Designing a minibinder against an Smr domain-containing protein

The target is an Smr domain-containing protein from Alphaproteobacteria, and the sequence used here may be just one domain of it.

Target sequence: MDVSQVFDLNGKGAVEALALVEAALQEQRRDEEVKLWFKFDPPQPGGGETLFQPVGRRLRDAIKHGHAVRAMPAQGGGWIVRLAAKVR

Starting minibinder, 91 residues: QKIKFTKKNKELVEDFLEGLAENGIIDEKLEKELKKVIKKDGKDDNKDKFVKVLKKHKPKNLEEILEAIEMMGDDKEIKKILLKFMKEVMQ

Backbone model:
């Protein structure tokens, strides 16, 4: 797995987790596509809030606006996303 | 229905299903059944089995599965195939 960086989102609420996702998506200097892992465990059955849907929605928007190429549910939990290259 | 999964696409779909299961979007039983259908690709009735397995299990997270499919990659052929299956399941 050629993951450039792992962002462990466990222990964070949705607001804080999305802020970290946003910061990672807005990083300015990417000469090539990079692969990021937004890692979090699934909630226990009947447990509290999950990050899967809110993080997924943000990544879908990133793909829609051309900032990300694709995303997949991660085999180790969370999302793996491939960011588009940023030349600047 | 004569849809051919390449070796690469089979791996992609298998990894995708494992990720959904790890994130609790589908259960382990559904994951294993769908993987069996993908492995037996190339037989005339295997493609209908994907839809049958999903309809049988009636997963509650169809919207999340659909969203994940829409994001899953630039292999547009497999994405179109899976979206077609999901559309039939959701009828």
């Amino acid at each position: 797995m050629d993951v450039s960086q792992v962002f462990d989102l466990n222990g964070k609420g949705a607001v804080e987790a999305l802020a970290l996702v946003e910061a990672a998506l807005q990083e300015q200097r990417r000469d090539e596509e990079v692969k990021l892992w937004f890692k979090f465990d699934p909630p226990q059955p009947g447990g509290g809030e999950t990050l899967f849907q809110p993080v997924g929605r943000r990544l879908r928007d990133a793909i829609k606006h051309g900032h990300a190429v694709r995303a997949m549910p991660a085999q180790g939990g969370g999302w793996i996303v491939r960011l588009a290259a940023k030349v600047r | 229905q004569k849809i051919k999964f390449t070796k690469k696409n089979k791996e992609l779909v298998e990894d995708f299903l494992e990720g959904l299961a790890e994130n609790g979007i589908i259960d382990e039983k559904l994951e294993k059944e769908l993987k069996k259908v993908i492995k037996k690709d190339g037989k005339d009735d295997n493609k209908d089995k994907f839809v049958k397995v999903l309809k049988k299990h009636k997963p509650k997270n169809l919207e999340e599965i659909l969203e994940a499919i829409e994001m899953m990659g630039d292999d547009k052929e497999i994405k179109k195939i899976l979206l077609k299956f999901m559309k039939e399941v959701m009828q």

The site on the target combines a helical face (F52, Q53, G56, R57, L59, R60, I63), strand residues (V69 to A74, G77 to W79) and loop residues (F40, P42, Q75). At the start, the binder's first helix lies along the target from M72 to G78, while its fourth helix meets the helical face and the neighboring strands. All structures and binding outcomes here are computational estimates, and none has been measured.

Each mutant is compared with the reference, the best design up to that point, which is initially the starting design. Mutations always refer to the binder.

We begin with N23H in the first helix. N23 rests against target F52 and G77 and hydrogen bonds to the backbone of target A74 and G78. Predicted affinity falls sharply. The mutant has no reliable bound arrangement, possibly because a histidine ring cannot reproduce the hydrogen bonding geometry of the compact amide.

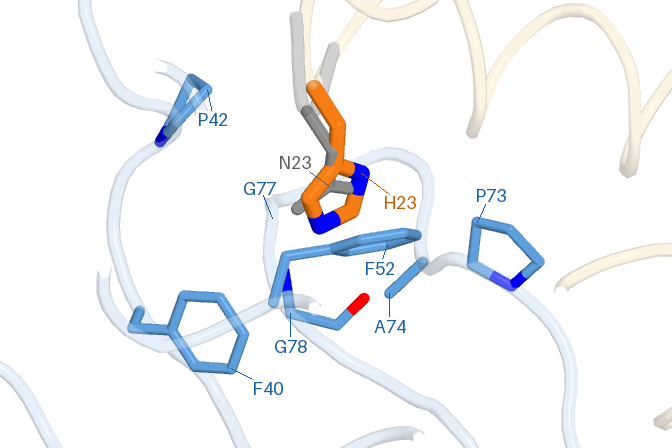
N23H, with the old side chain in gray, the new one in orange, and target residues including F52, A74, G77 and G78 in blue. Dashes in these pictures mark polar contacts in a single prediction; only those that persist from model to model count as bonds in the text.

L20Q changes a leucine of the same helix that touches target P73. The predicted effect is strongly negative. No convincing complex emerges, which suggests that the proline ring needs a nonpolar partner and that glutamine is a poor substitute.

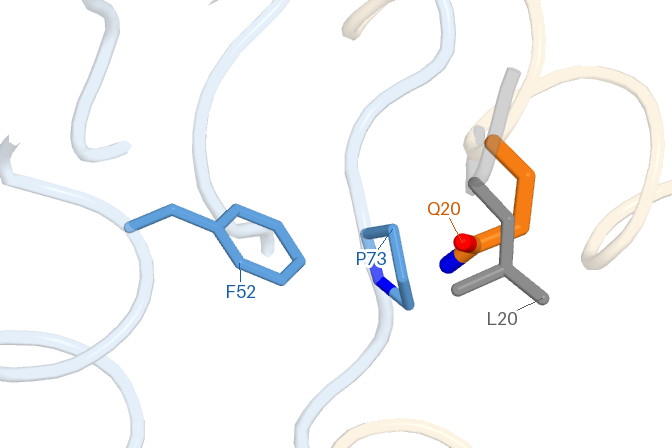
L20Q beside target F52 and P73.

In the loop after this helix, I25W replaces an isoleucine that leans on target F52. This mutant is predicted to bind more weakly. Its placement on the target is uncertain, but the indole may be too bulky for the space beside that phenylalanine.

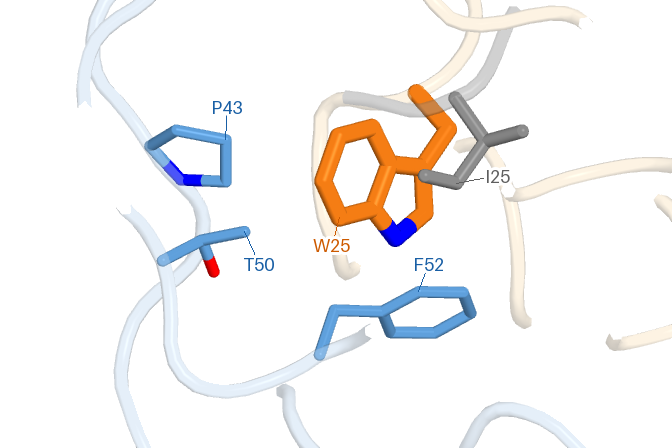
I25W with target P43, T50 and F52.

N23G removes the side chain that sits by target F52 and G77 and bonds to the target backbone. Predicted affinity drops a long way, and the binder finds no dependable pose. Glycine cannot crowd its neighbors, so the likely costs are the missing amide and a more flexible helix end.

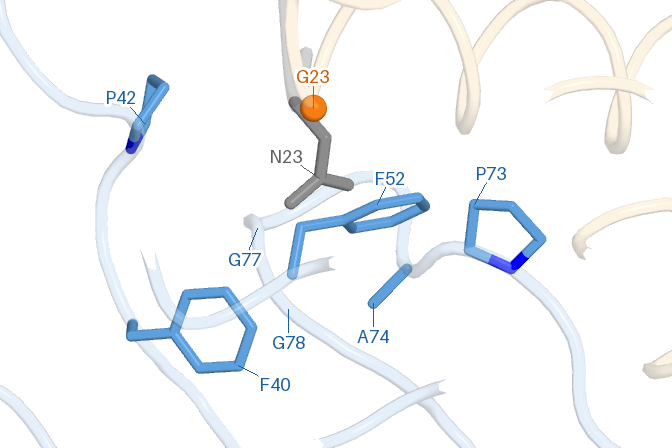
N23G laid onto the reference pose, near target F52, A74, G77 and G78.

M71N takes us to the fourth helix. Binder M71 contacts target L59, R60, I63, A71 and W79, and its backbone hydrogen bonds to that of target A71. Predicted affinity rises, and this mutant becomes the reference. N71 keeps these interactions except the one with L59, and adds a hydrogen bond to the backbone of target G56. Binder M72 also comes to touch the target's own M72. Elsewhere, binder D15 loses its hydrogen bond to target Q75, binder E22 its contact with target G76, and binder E67 its salt bridge to target R60. A short amide anchored to the target backbone plausibly outweighs those losses.

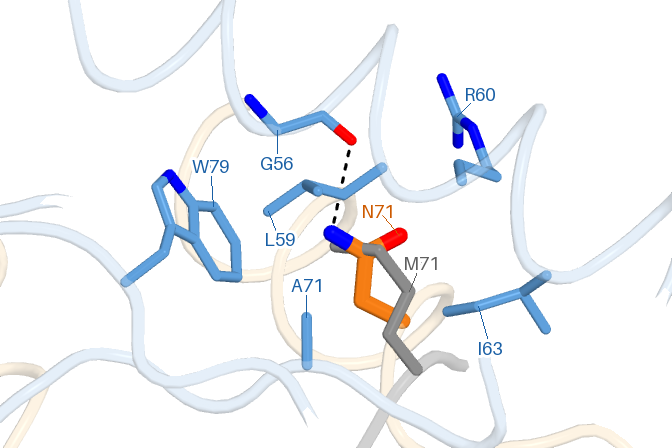
M71N among target G56, L59, R60, I63, A71 and W79.

F16K alters a first-helix phenylalanine that covers target M72 and P73. The mutant is predicted to bind far more weakly. It yields no trustworthy pose, probably because a charged, flexible lysine cannot replace an aromatic ring on this nonpolar patch.

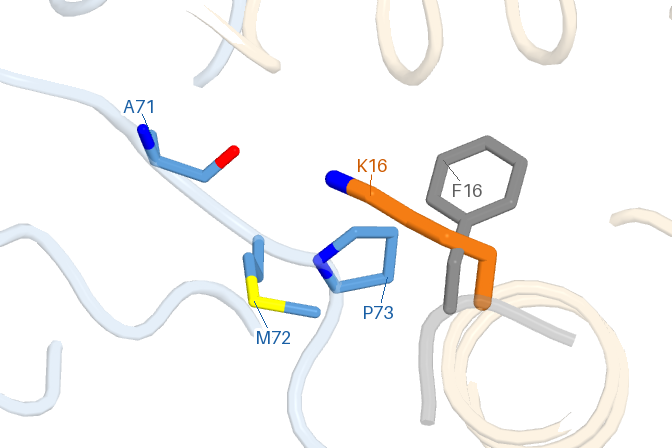
F16K next to target A71, M72 and P73.

I78V shortens a fifth-helix residue that has no stable contact with the target. Predicted affinity is essentially unchanged, so I78 stays. Valine makes no lasting contact either, and a new touch between binder D74 and target V69 brings no evident benefit.

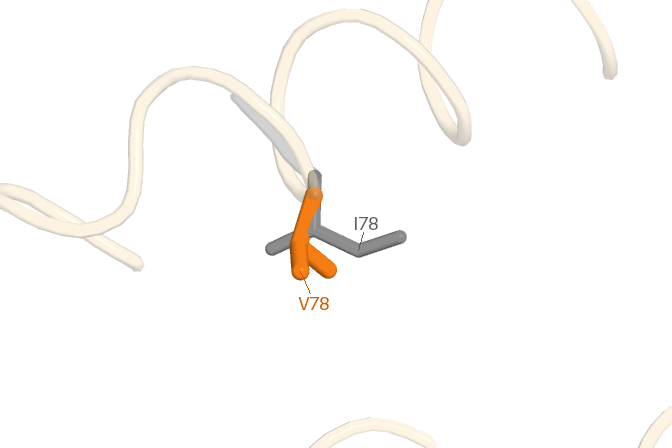
I78V, with no target residue close enough to draw.

N71W replaces the asparagine that bonds to the backbone of target G56 and A71 and touches target R60, I63 and W79. The predicted effect is negative and large. No bound structure can be assigned with confidence. Since both methionine and asparagine fit here, the broad, rigid indole probably exceeds the available room.

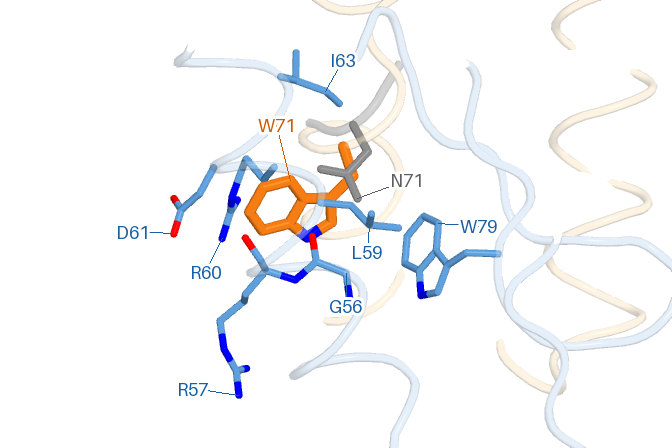
N71W laid onto the reference pose, with target G56, R60, I63 and W79.

G19L adds a side chain to the first helix, where glycine only grazes target P73, A74 and Q75. Predicted affinity falls. The binder adopts a different pose, with L19 against target F52, Q53, G56, R57 and W79. Glycine may let the helix approach the strand more closely than leucine allows, so new contacts at one residue can come at the expense of the overall fit.

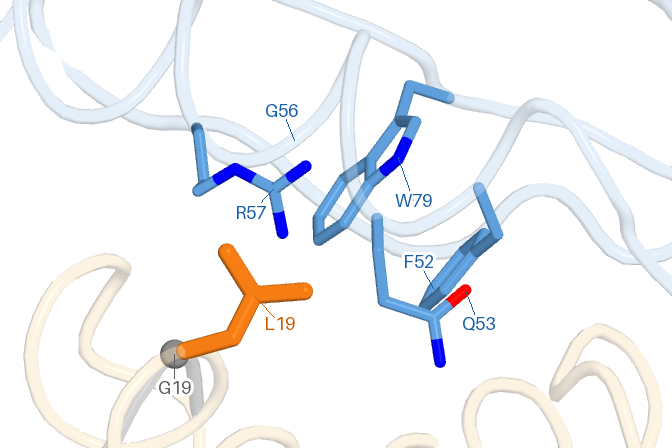
G19L with the old binder laid onto the new pose, near target F52, Q53, G56, R57 and W79.

A68L enlarges a fourth-helix alanine that touches target P73. Weaker binding is predicted. L68 reaches target F52 and W79 instead, and binder E67 gains a backbone hydrogen bond with target R60. However, binder E64, N71 and M72 lose contact with target F52, I63 and M72, respectively. The leucine seems to push its helix out of a snug fit.

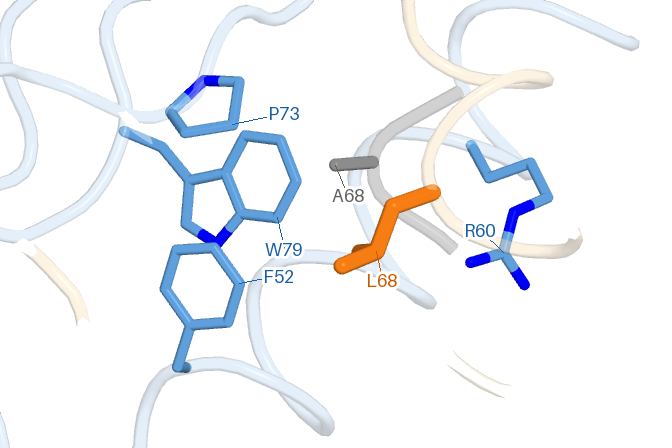
A68L with target F52, R60, P73 and W79.

E63S changes a glutamate of the same helix that just brushes target Q53. The predicted effect is neutral, and the mutation is not kept. S63 hydrogen bonds to that glutamine, but such a bond at the rim may merely replace one to water.

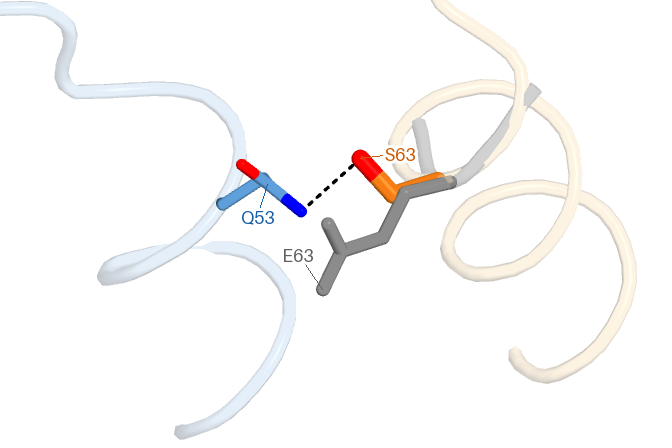
E63S beside target Q53.

N23I puts a branched hydrocarbon in place of the amide that touches target F52 and G77 and bonds to the backbone of A74 and G78. Predicted affinity falls steeply, and no credible pose remains. With histidine, glycine and isoleucine all faring poorly, the position appears to need both the shape and the hydrogen bonds of asparagine.

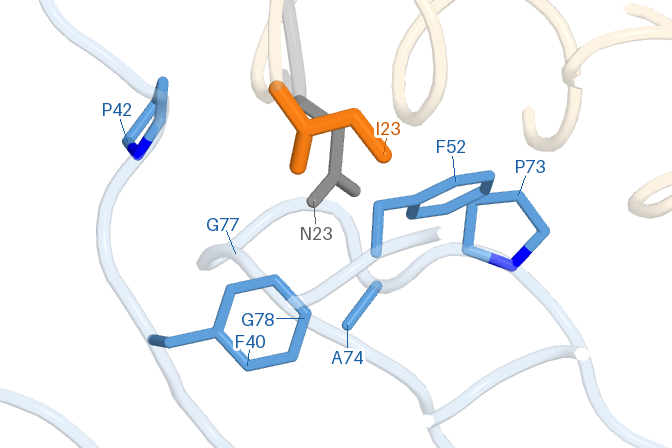
N23I near target F52, A74, G77 and G78.

One position earlier, E22S replaces a glutamate that lies against target Q75. This mutant is predicted to bind more tightly and becomes the reference, now M71N/E22S. S22 keeps the contact and adds a hydrogen bond to the backbone of Q75. Its short side chain probably holds the hydroxyl at a suitable distance from the target loop.

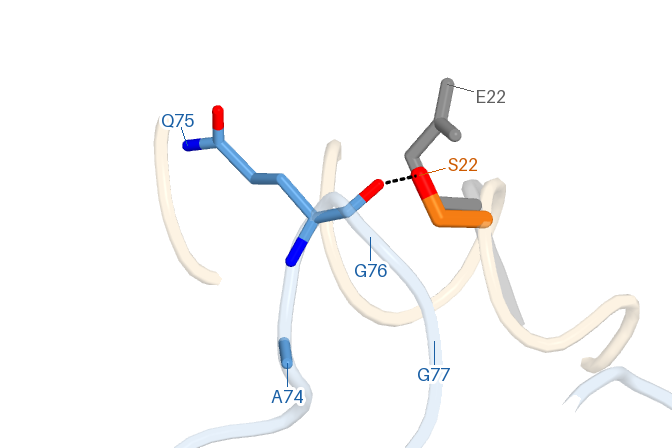
E22S along target A74, Q75, G76 and G77.

M72Y changes the fourth-helix methionine that touches target M72. The predicted effect is strongly negative. Y72 still meets that residue, but binder L12 and F16 no longer do. The stiff ring may separate the first helix from the target methionine.

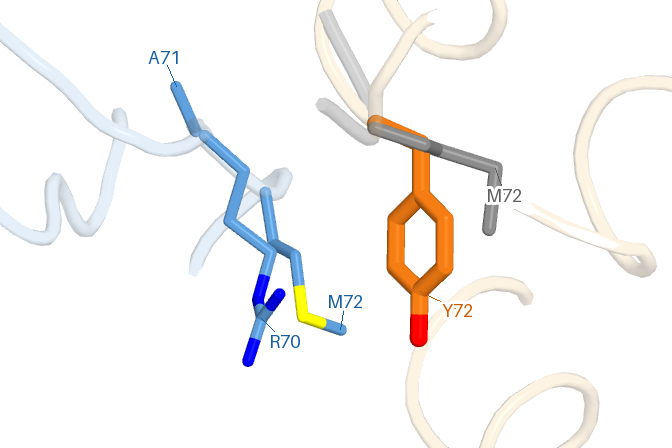
Binder mutation M72Y with target R70, A71 and M72.

E64A trims a fourth-helix glutamate in contact with target F52 and Q53. Predicted affinity rises, making M71N/E22S/E64A the reference. A64 keeps both partners, binder N61 gains a hydrogen bond to target Q53, and binder A68 shifts from target P73 to F52. Alanine favors helices and removes a charge beside an aromatic ring, which may let the two surfaces settle together.

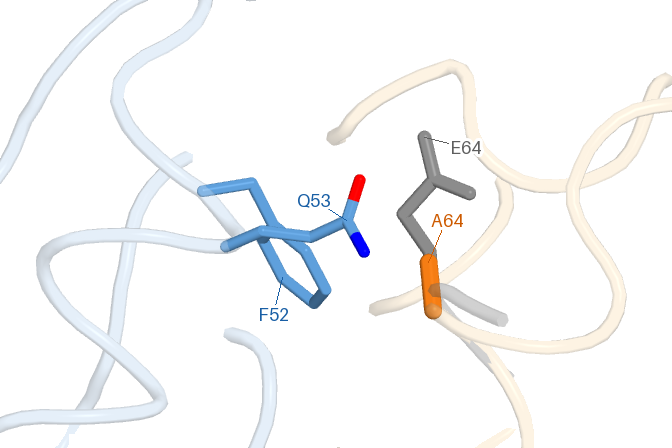
E64A against target F52 and Q53.

K76Y replaces a loop lysine whose positive charge lies near that of target R70. Predicted affinity holds about level, so the reference keeps K76. Y76 rests on the arginine and hydrogen bonds to it, but binder L12, N61 and A64 lose their interactions with target M72, Q53 and F52, respectively. The local gain and the distant losses may cancel.

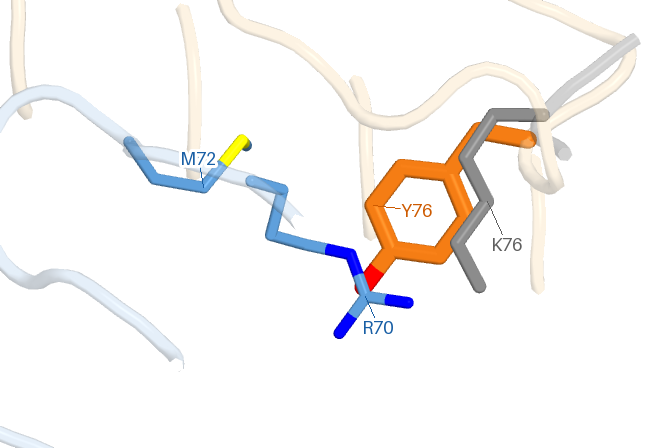
K76Y with target R70 and M72.

I78V is now made in the updated reference, where I78 still lacks a persistent target contact. Again there is no appreciable change in predicted affinity, and the mutation is left out. V78 also has no regular partner on the target, which probably explains the indifference.

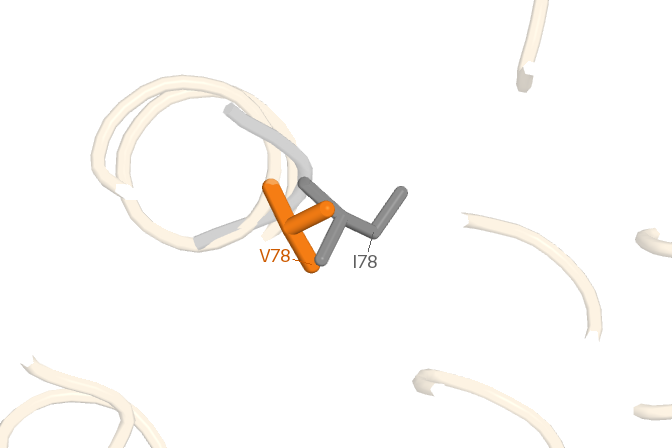
I78V in the updated reference, with no target residue near enough to show.

The best design overall is M71N/E22S/E64A. It is predicted to bind much more tightly than the start, and its interface is modelled with confidence.

Final sequence: QKIKFTKKNKELVEDFLEGLASNGIIDEKLEKELKKVIKKDGKDDNKDKFVKVLKKHKPKNLEAILEAIENMGDDKEIKKILLKFMKEVMQ

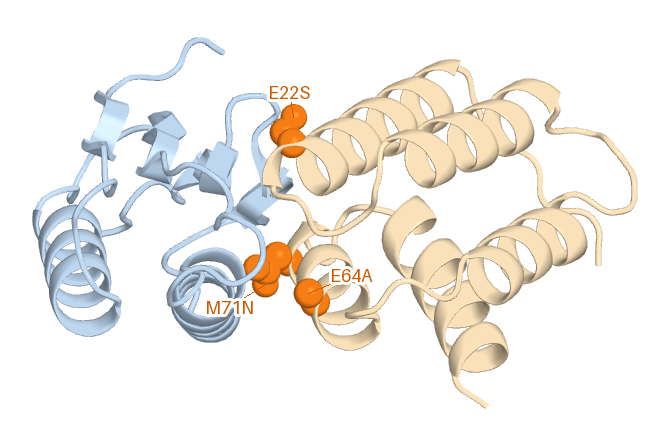
The whole final complex, with the target in pale blue, the binder in pale orange, and the side chains of binder S22, A64 and N71 as orange spheres.

For this target, the predictions favor short polar side chains that reach its backbone: binder N23 for target A74 and G78, binder S22 for target Q75, and binder N71 for target G56. They also favor nonpolar cover, with binder F16 and L20 over the target's M72 and P73 patch and binder I25 on target F52. Where the helices approach closely, small residues do best, namely binder G19, A64 and A68. The final model also has salt bridges from binder E63 and E67 to target R57 and from binder E70 to target R60, although no mutant establishes their value.

The predictions argue against replacing binder N23, putting polar or charged groups at binder positions 16 and 20, and adding bulk at 19, 25, 68, 71 or 72. Extra hydrogen bonds from binder positions 63 and 76 to target side chains bring no clear predicted gain. What they favor is a close fit, with the nonpolar patches covered and compact polar groups bonded to the target backbone.